# A minibinder for UDP-N-acetylmuramoyl-L-alanyl-D-glutamate synthetase

The target, UDP-N-acetylmuramoyl-L-alanyl-D-glutamate synthetase from a Clostridiaceae bacterium: MDEELIFSDEENESYEKKPGEDIPAENYRDVDIVEEIRELNNVKYYFDLSGNIPENTIKALKTFKRRILLITGGDDENRSYDSLGNILAAKVKHLILIGQTSGLIEMSLMRKLVGKNQGIDIRITHCNTLKQAVDCAFLSAKPGDSVLLSPASNSVSELYNDLKDIYIRYVDAL

The starting minibinder, 63 residues long: MSKKDKKYRKRLIKEYEKLLKELKKLAEKLKKKGNSDEDKEQLAVVEYWIKRVKERLKEAKKQ

In silico complex, binder last:
């Protein structure tokens, strides 16, 4: 067996790189990590198929070659979001925050930027609802951009597949 | 307020206070470094973040 599945227990050890290394964009089946929901006005809208924990949001962000618009946030405040900081600084140009973990996620980015003694031009917007976040992404995106919904957090009030259906509905209504 | 909500608020306040201290230290370092256009731009960004963290801290303490 010469091909490893990206979601196998062994994939983290097999594909973990030294800190600071990028994963090539043609690596693996990105369709197993993120699903393209729609293309509108040359902007592609994606959903993270497993984006309910920070580790999987990191994985999804690594599939993109260019900086993207990210809609993120959820309700699980009992975990650290500091692992997101580096990848947010590298892969996101517009961070669109929802949910109760939004402050913790924003803080993870700020800590990494402070630690590097650098300013970075990342737009940060807080929204009250997913619909507002999708509308925000639509107005902010330019031709060639990608938009990703990846909450990095669980929600106690909805199943992840229901979130996907809701996201599809809002994106379709644009 | 539930016990879980009080624990979350306490943690959030701690994290923002720690970040604010680090940002203020960075701002002072940048003020001493010099007056190049790049140094002034970096200081302005850090001062913006200080303001934003202060706002978040105020919101967390109101609960």
């Amino acid at each position: 067996m010469d091909e490893e599945l990206i979601f196998s227990d062994e994939e983290n050890e097999s594909y973990e790189k030294k800190p600071g290394e990028d994963i090539p964009a043609e690596n693996y089946r990105d369709v197993d990590i993120v699903e393209e929901i729609r293309e509108l006005n040359n902007v592609k809208y994606y959903f993270d198929l497993s984006g309910n924990i920070p580790e999987n949001t990191i994985k999804a962000l690594k599939t993109f070659k260019r900086r993207i618009l990210l809609i993120t946030g959820g309700d699980d405040e009992n975990r650290s979001y500091d692992s997101l900081g580096n990848i947010l600084a590298a892969k996101v140009k517009h961070l669109i925050l929802i949910g109760q973990t939004s402050g913790l996620i924003e803080m993870s980015l700020m800590r990494k930027l402070v630690g590097k003694n650098q300013g970075i031009d990342i737009r940060i917007t807080h929204c009250n609802t997913l619909k507002q976040a999708v509308d925000c992404a639509f107005l902010s995106a330019k031709p060639g951009d990608s938009v990703l919904l990846s909450p990095a957090s669980n929600s106690v009030s909805e199943l992840y597949n229901d979130l996907k259906d809701i996201y599809i509905r809002y994106v379709d209504a644009l | 307020m539930s016990k879980k909500d009080k624990k979350y608020r306490k943690r959030l306040i701690k994290e923002y206070e720690k970040l604010l201290k680090e940002l203020k230290k960075l701002a002072e370092k940048l003020k001493k470094k010099g007056n190049s256009d790049e140094d002034k731009e970096q200081l302005a960004v850090v001062e913006y973040w200080i303001k934003r963290v202060k706002e978040r801290l105020k919101e967390a303490k109101k609960q």

The site on the target combines a largely nonpolar helical stretch, including Leu104, Met107, Met110 and Val114, with the charged Glu106 and Arg111 and a polar loop running from Asp75 to Ser80. All structures and binding effects here are model predictions, and experiments might show otherwise. Each mutant is made from, and compared with, the incumbent, meaning the best design so far.

## Both binder helices and the target helix

What does Tyr8Met/Gln42His do to the starting design?

Result: Computed binding goes up sharply, and this mutant becomes the incumbent. The starting design has no reliably predicted position on the target. Now Met8, in binder helix 1, rests against the target's Glu77 and Leu104, while His42, in helix 2, hydrogen-bonds to the backbone of target Val114 and touches Asn117. A foothold for each helix may settle the binder, though neither mutation can be credited separately.

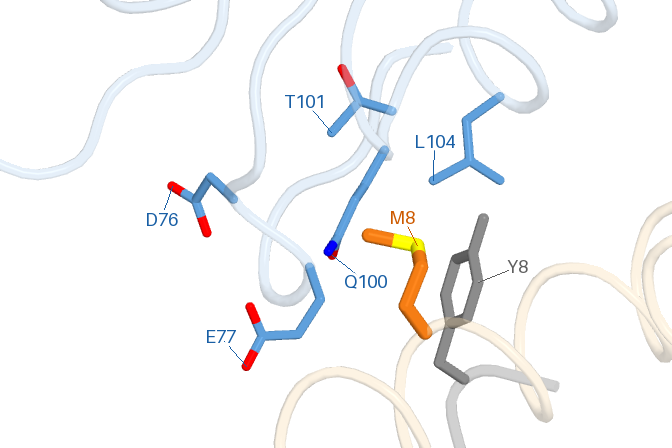
Tyr8Met, with the old side chain gray, the new one orange, and target residues including Glu77, Gln100 and Leu104 blue. Dashes in these pictures mark polar contacts in a single prediction; the text follows the consensus of the predictions, so the two can differ.

How does Trp49Tyr, in helix 2, fare?

Result: Computed binding goes up, and Tyr49 is carried forward. Tryptophan lies against target Met110, Leu113, Val114 and Ile124, and tyrosine keeps all but Ile124. Elsewhere, binder Leu19 gains contact with target Arg111, and binder Glu22 forms a salt bridge to it. The smaller ring may let helix 1 sit more closely while still covering the nonpolar patch.

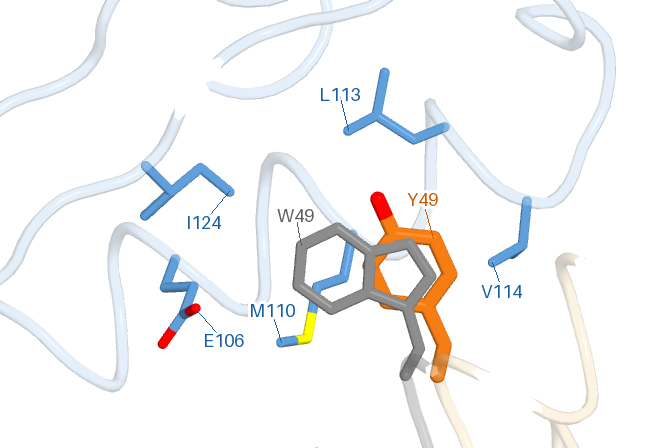
Trp49Tyr beside target Met110, Leu113, Val114 and Ile124.

## Helix 1, from the acidic loop to Arg111

What follows from Lys4Glu/Glu15Arg?

Result: Computed binding drops steeply, so the incumbent stays. Binder Lys4 makes a salt bridge and a backbone hydrogen bond with target Asp75, while binder Glu15 lies along Leu104 and Met107 and pairs with Arg111. The mutant can no longer be placed with confidence. Each reversal could bring like charges together, but their separate costs are unknown.

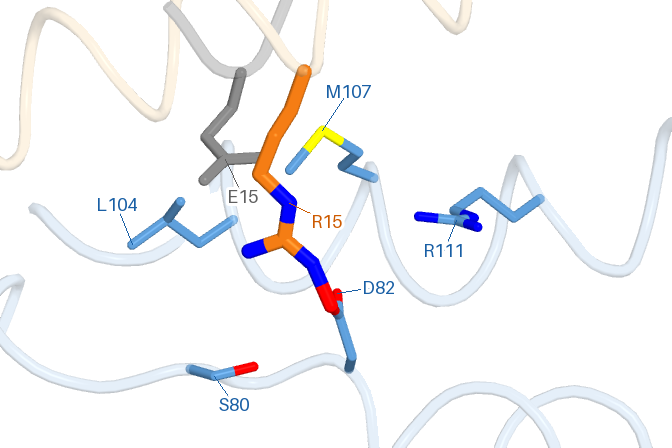
Glu15Arg with target Leu104, Met107 and Arg111.

What about Glu15Tyr alone?

Result: Computed binding goes far down, and the mutation is dropped. With glutamate's contacts to target Leu104, Met107 and Arg111 gone, no dependable bound arrangement emerges. The position appears to suit a slim, acidic side chain, although lost charge and added bulk cannot be told apart here.

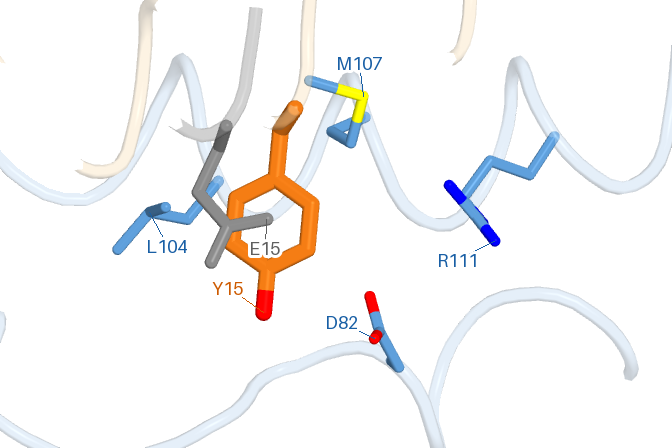
Glu15Tyr among target Asp82, Leu104, Met107 and Arg111.

How does the binder respond to Asp5Glu?

Result: Computed binding is about the same, and Asp5 stays. The aspartate hydrogen-bonds to target Gln100, whereas the longer glutamate finds no lasting partner. That bond seems to contribute little, as is common when water can replace a polar contact.

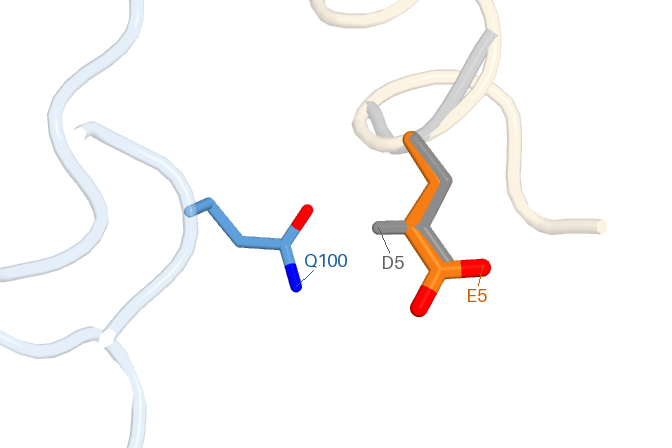
Asp5Glu near target Gln100.

What happens with Lys18Asp/Leu19Trp?

Result: A large fall in computed binding leaves the incumbent in place. Lys18 only grazes target Arg111, and Asp18 has no stable contact. Trp19 keeps leucine's contacts with target Met107, Met110 and Arg111 and adds Val114. Farther along, binder Met8 gains Asp76, but binder Lys4 and Lys7 stop packing against Glu77, and Lys7 loses its hydrogen bond to Asn78. The bulky ring may shift the helix, though the charge reversal at 18 could also be responsible.

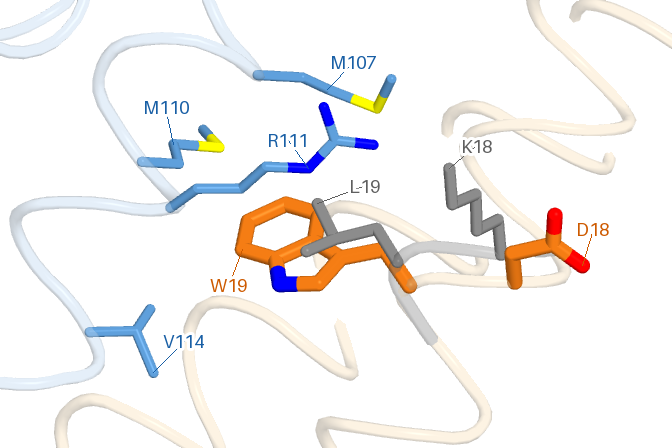
Leu19Trp and Lys18Asp with target Met107, Met110, Arg111 and Val114.

Where does Lys4Arg/Glu15Tyr lead?

Result: Computed binding goes down heavily, and neither mutation is kept. The contacts of Lys4 with target Asp75 and Glu77, and of Glu15 with the target helix, give way to an uncertain placement. Glu15Tyr does this by itself, so the mutant says little about arginine at 4, except that it offers no rescue.

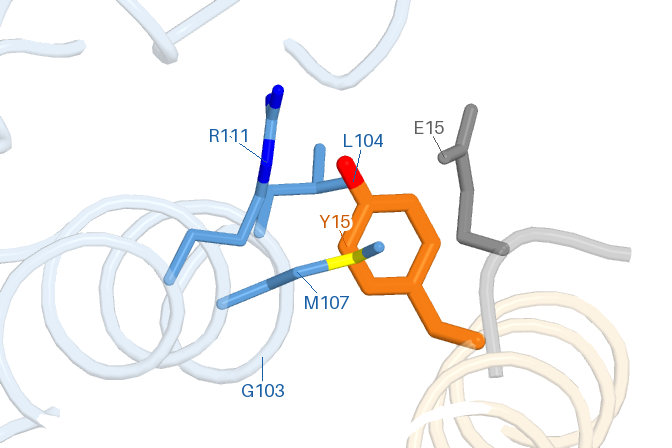
Glu15Tyr with target Gly103, Leu104, Met107 and Arg111.

What is the effect of Lys7Leu/Tyr16Arg?

Result: The incumbent holds, as computed binding falls sharply. Lys7 touches target Glu77 and hydrogen-bonds to Asn78, while leucine, with no polar tip, does neither. Arg16 still meets target Met107 as tyrosine does, but binder Glu15 slips off Leu104. Either the lost loop contact or a charge beside nonpolar Met107 could be costly.

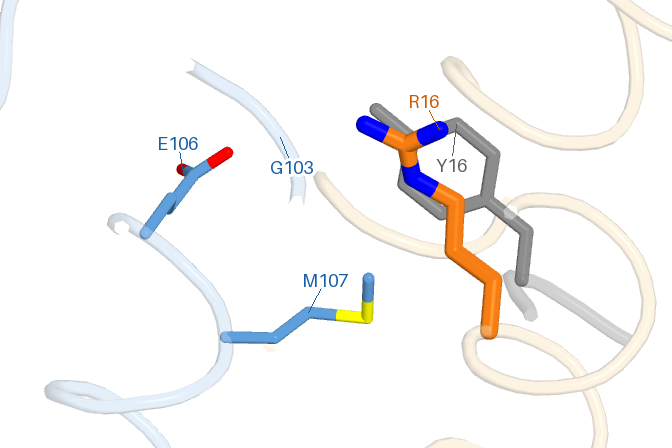
Tyr16Arg near target Gly103, Glu106 and Met107.

## The binder's connecting loop and the start of helix 2

What does Asn35Asp do?

Result: Computed binding holds level, and Asn35 remains. Neither side chain at this loop position steadily touches the target. Binder Lys7 loses its hydrogen bond to target Asn78, which suggests that this bond alone is dispensable.

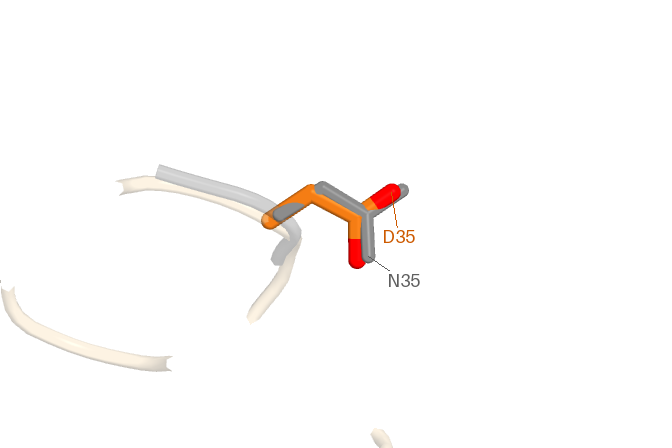
Asn35Asp, with no target residue close enough to draw.

And Asp39Asn?

Result: There is no real change in computed binding, so the incumbent stays. Neither aspartate nor asparagine holds a target contact from here, which probably explains why removing the charge matters so little.

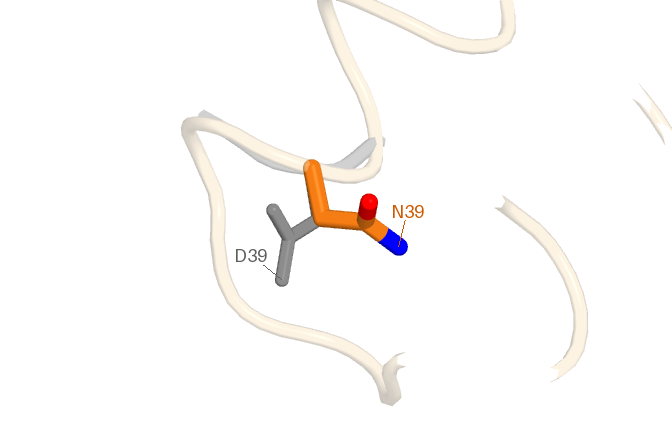
Asp39Asn, with no target residue within drawing range.

## Around target Glu77, Gly103 and Met110

How does Met8Asn/Leu12Tyr fare?

Result: Computed binding goes a long way down, and both mutations are discarded. Met8 lies against target Glu77, Gln100 and Leu104, whereas Asn8 touches only Asp76. Leu12 covers target Gly103 and Leu104, while Tyr12 leaves Gly103, keeps Leu104 and hydrogen-bonds to the Gln100 backbone. Binder Arg11 gains a salt bridge to Asp76 and contact with Asn78, but Lys4 and Lys7 lose loop contacts. The new polar links apparently cannot make up for disturbed packing, whichever mutation causes it.

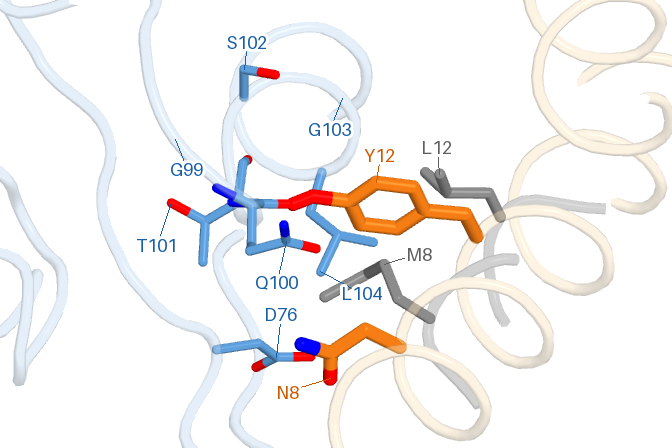
Leu12Tyr and Met8Asn with target Asp76, Gln100, Gly103 and Leu104.

What comes of Lys7Arg?

Result: Computed binding scarcely moves, and the incumbent is unchanged. Arginine stays against target Glu77 and exchanges lysine's hydrogen bond to Asn78 for a salt bridge with Glu77. This looks like an even trade between long, positive side chains.

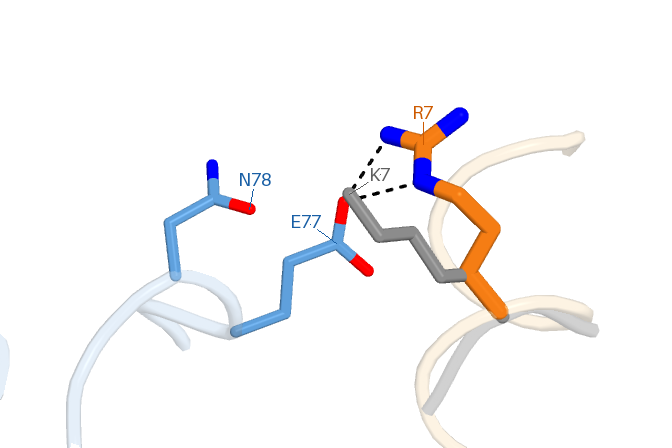
Lys7Arg beside target Glu77 and Asn78.

What about Lys7Arg/Arg52Val?

Result: Computed binding rises, and both mutations enter the incumbent. Arg7 again pairs with target Glu77. In helix 2, position 52 gives up a salt bridge to target Glu106 and, as valine, nestles against Met110. Binder His42 gains a hydrogen bond to Gln118, while binder Arg56 loses one to His126. Since Lys7Arg alone is neutral, the gain points to Arg52Val, at least alongside Arg7. A compact nonpolar group may suit Met110 well enough to outweigh the lost charge pair.

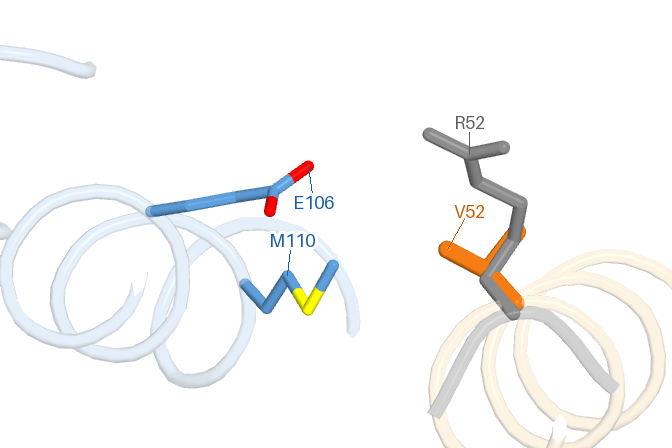
Arg52Val with target Glu106 and Met110.

## Near target Gln100, and the binder's periphery

What happens with Leu12Asn/Lys31Arg?

Result: Computed binding stays roughly where it is, and neither mutation is adopted. Leucine's packing against target Gly103 and Leu104 becomes a light brush with these residues, Gln100 and Met107. Binder Met8 moves from Leu104 to Thr101, and position 31 has no lasting contact either way. Position 12 thus appears to tolerate a small polar residue.

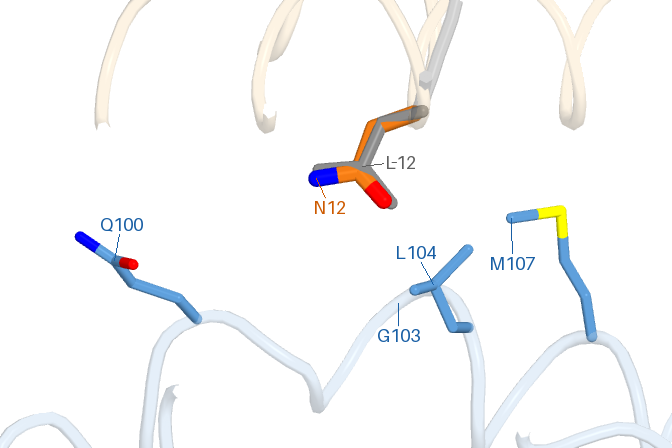
Leu12Asn among target Gln100, Gly103, Leu104 and Met107.

How does Asp5Glu/Lys62Ala compare?

Result: With computed binding essentially unchanged, the incumbent stays. Glu5 only skims target Gln100, where Asp5 makes a hydrogen bond, and neither residue at 62 engages the target. Binder His42 loses its hydrogen bond to Gln118 at no evident cost.

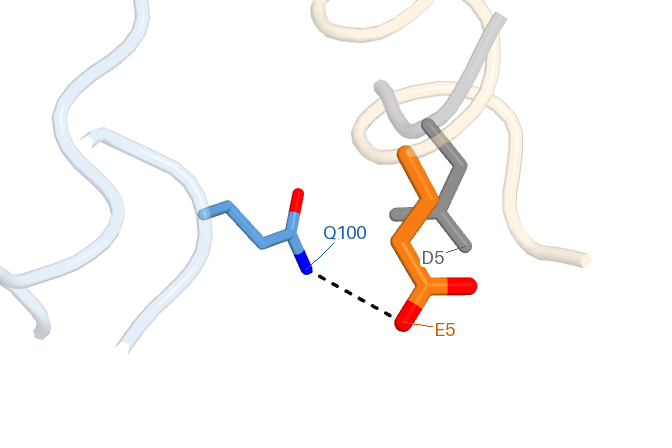
Asp5Glu beside target Gln100.

What is the effect of Lys29Ala?

Result: Computed binding is flat, and Lys29 is retained. Neither lysine nor alanine has a regular partner on the target. Binder Glu15 regains a salt bridge to Arg111 that the incumbent now lacks, while His42 lets go of Gln118. These shifts may be minor or may cancel.

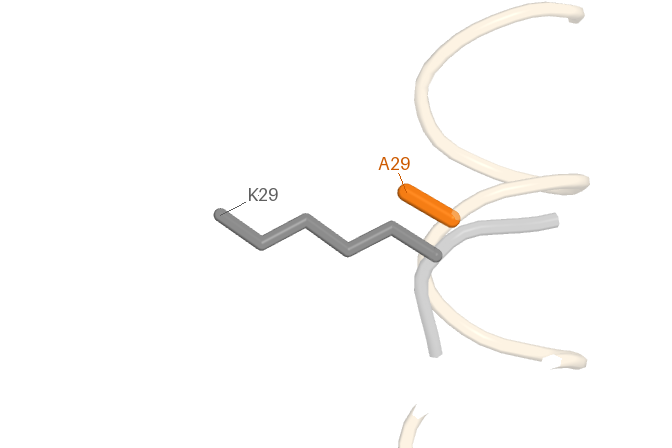
Lys29Ala, with no target residue near enough to show.

What does Asp5Glu/Leu12Asn do?

Result: Computed binding remains about level, so the pair is not kept. The hydrogen bond to target Gln100 and the packing against Gly103 and Leu104 fade to glancing contacts. Binder Met8 again trades Leu104 for Thr101, and binder Tyr16 gains a hydrogen bond to Glu106, possibly offsetting the losses.

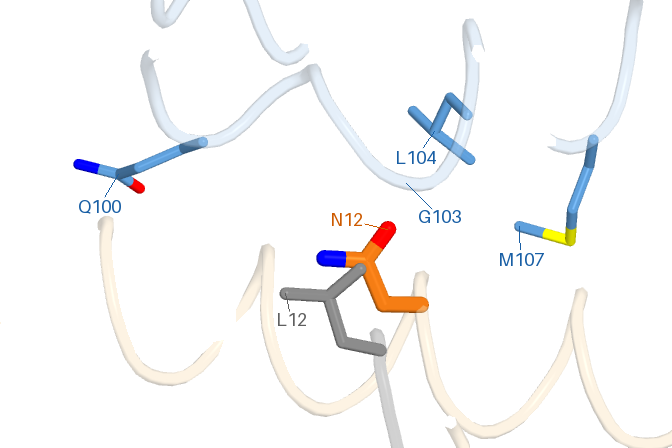
Leu12Asn with target Gln100, Gly103, Leu104 and Met107.

## The whole interface

The best design carries Lys7Arg/Tyr8Met/Gln42His/Trp49Tyr/Arg52Val. Its computed binding is far above that of the start, and its interface is confidently predicted.

Its sequence: MSKKDKRMRKRLIKEYEKLLKELKKLAEKLKKKGNSDEDKEHLAVVEYYIKVVKERLKEAKKQ

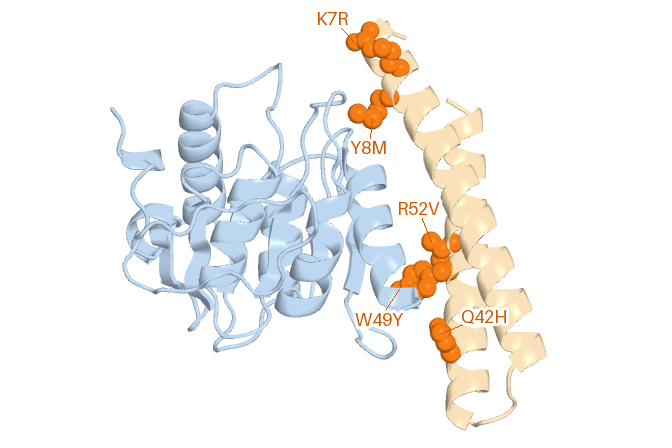
The final complex, with the target pale blue, the binder pale orange, and side chains that differ from the start as orange spheres.

The predictions favor nonpolar cover along the target helix. Binder Met8 sits at Leu104, Tyr16 and Leu19 at Met107, Tyr49, Val52 and Val53 at Met110, and Leu23 and Leu26 at Val114. Moderate size seems to suit this surface, with tyrosine preferred to tryptophan at 49 and valine to arginine at 52.

Around that core, they favor complementary polar groups. Binder Lys4, Arg7 and Arg11 face the acidic loop, Glu15 and Glu22 lie near Arg111, Arg56 pairs with Glu106, and His42 bonds to the Val114 backbone. Glutamate at 15 has the clearest support, even though its salt bridge comes and goes.

Predicted binding suffers with tyrosine at 15, and with paired mutations that reverse charges at 4 and 15, add bulk at 12 or 19 while altering 8 or 18, or put leucine at 7 with arginine at 16. It is largely indifferent to asparagine at 12 and to the changes tried at 5, 29, 31, 35, 39 and 62.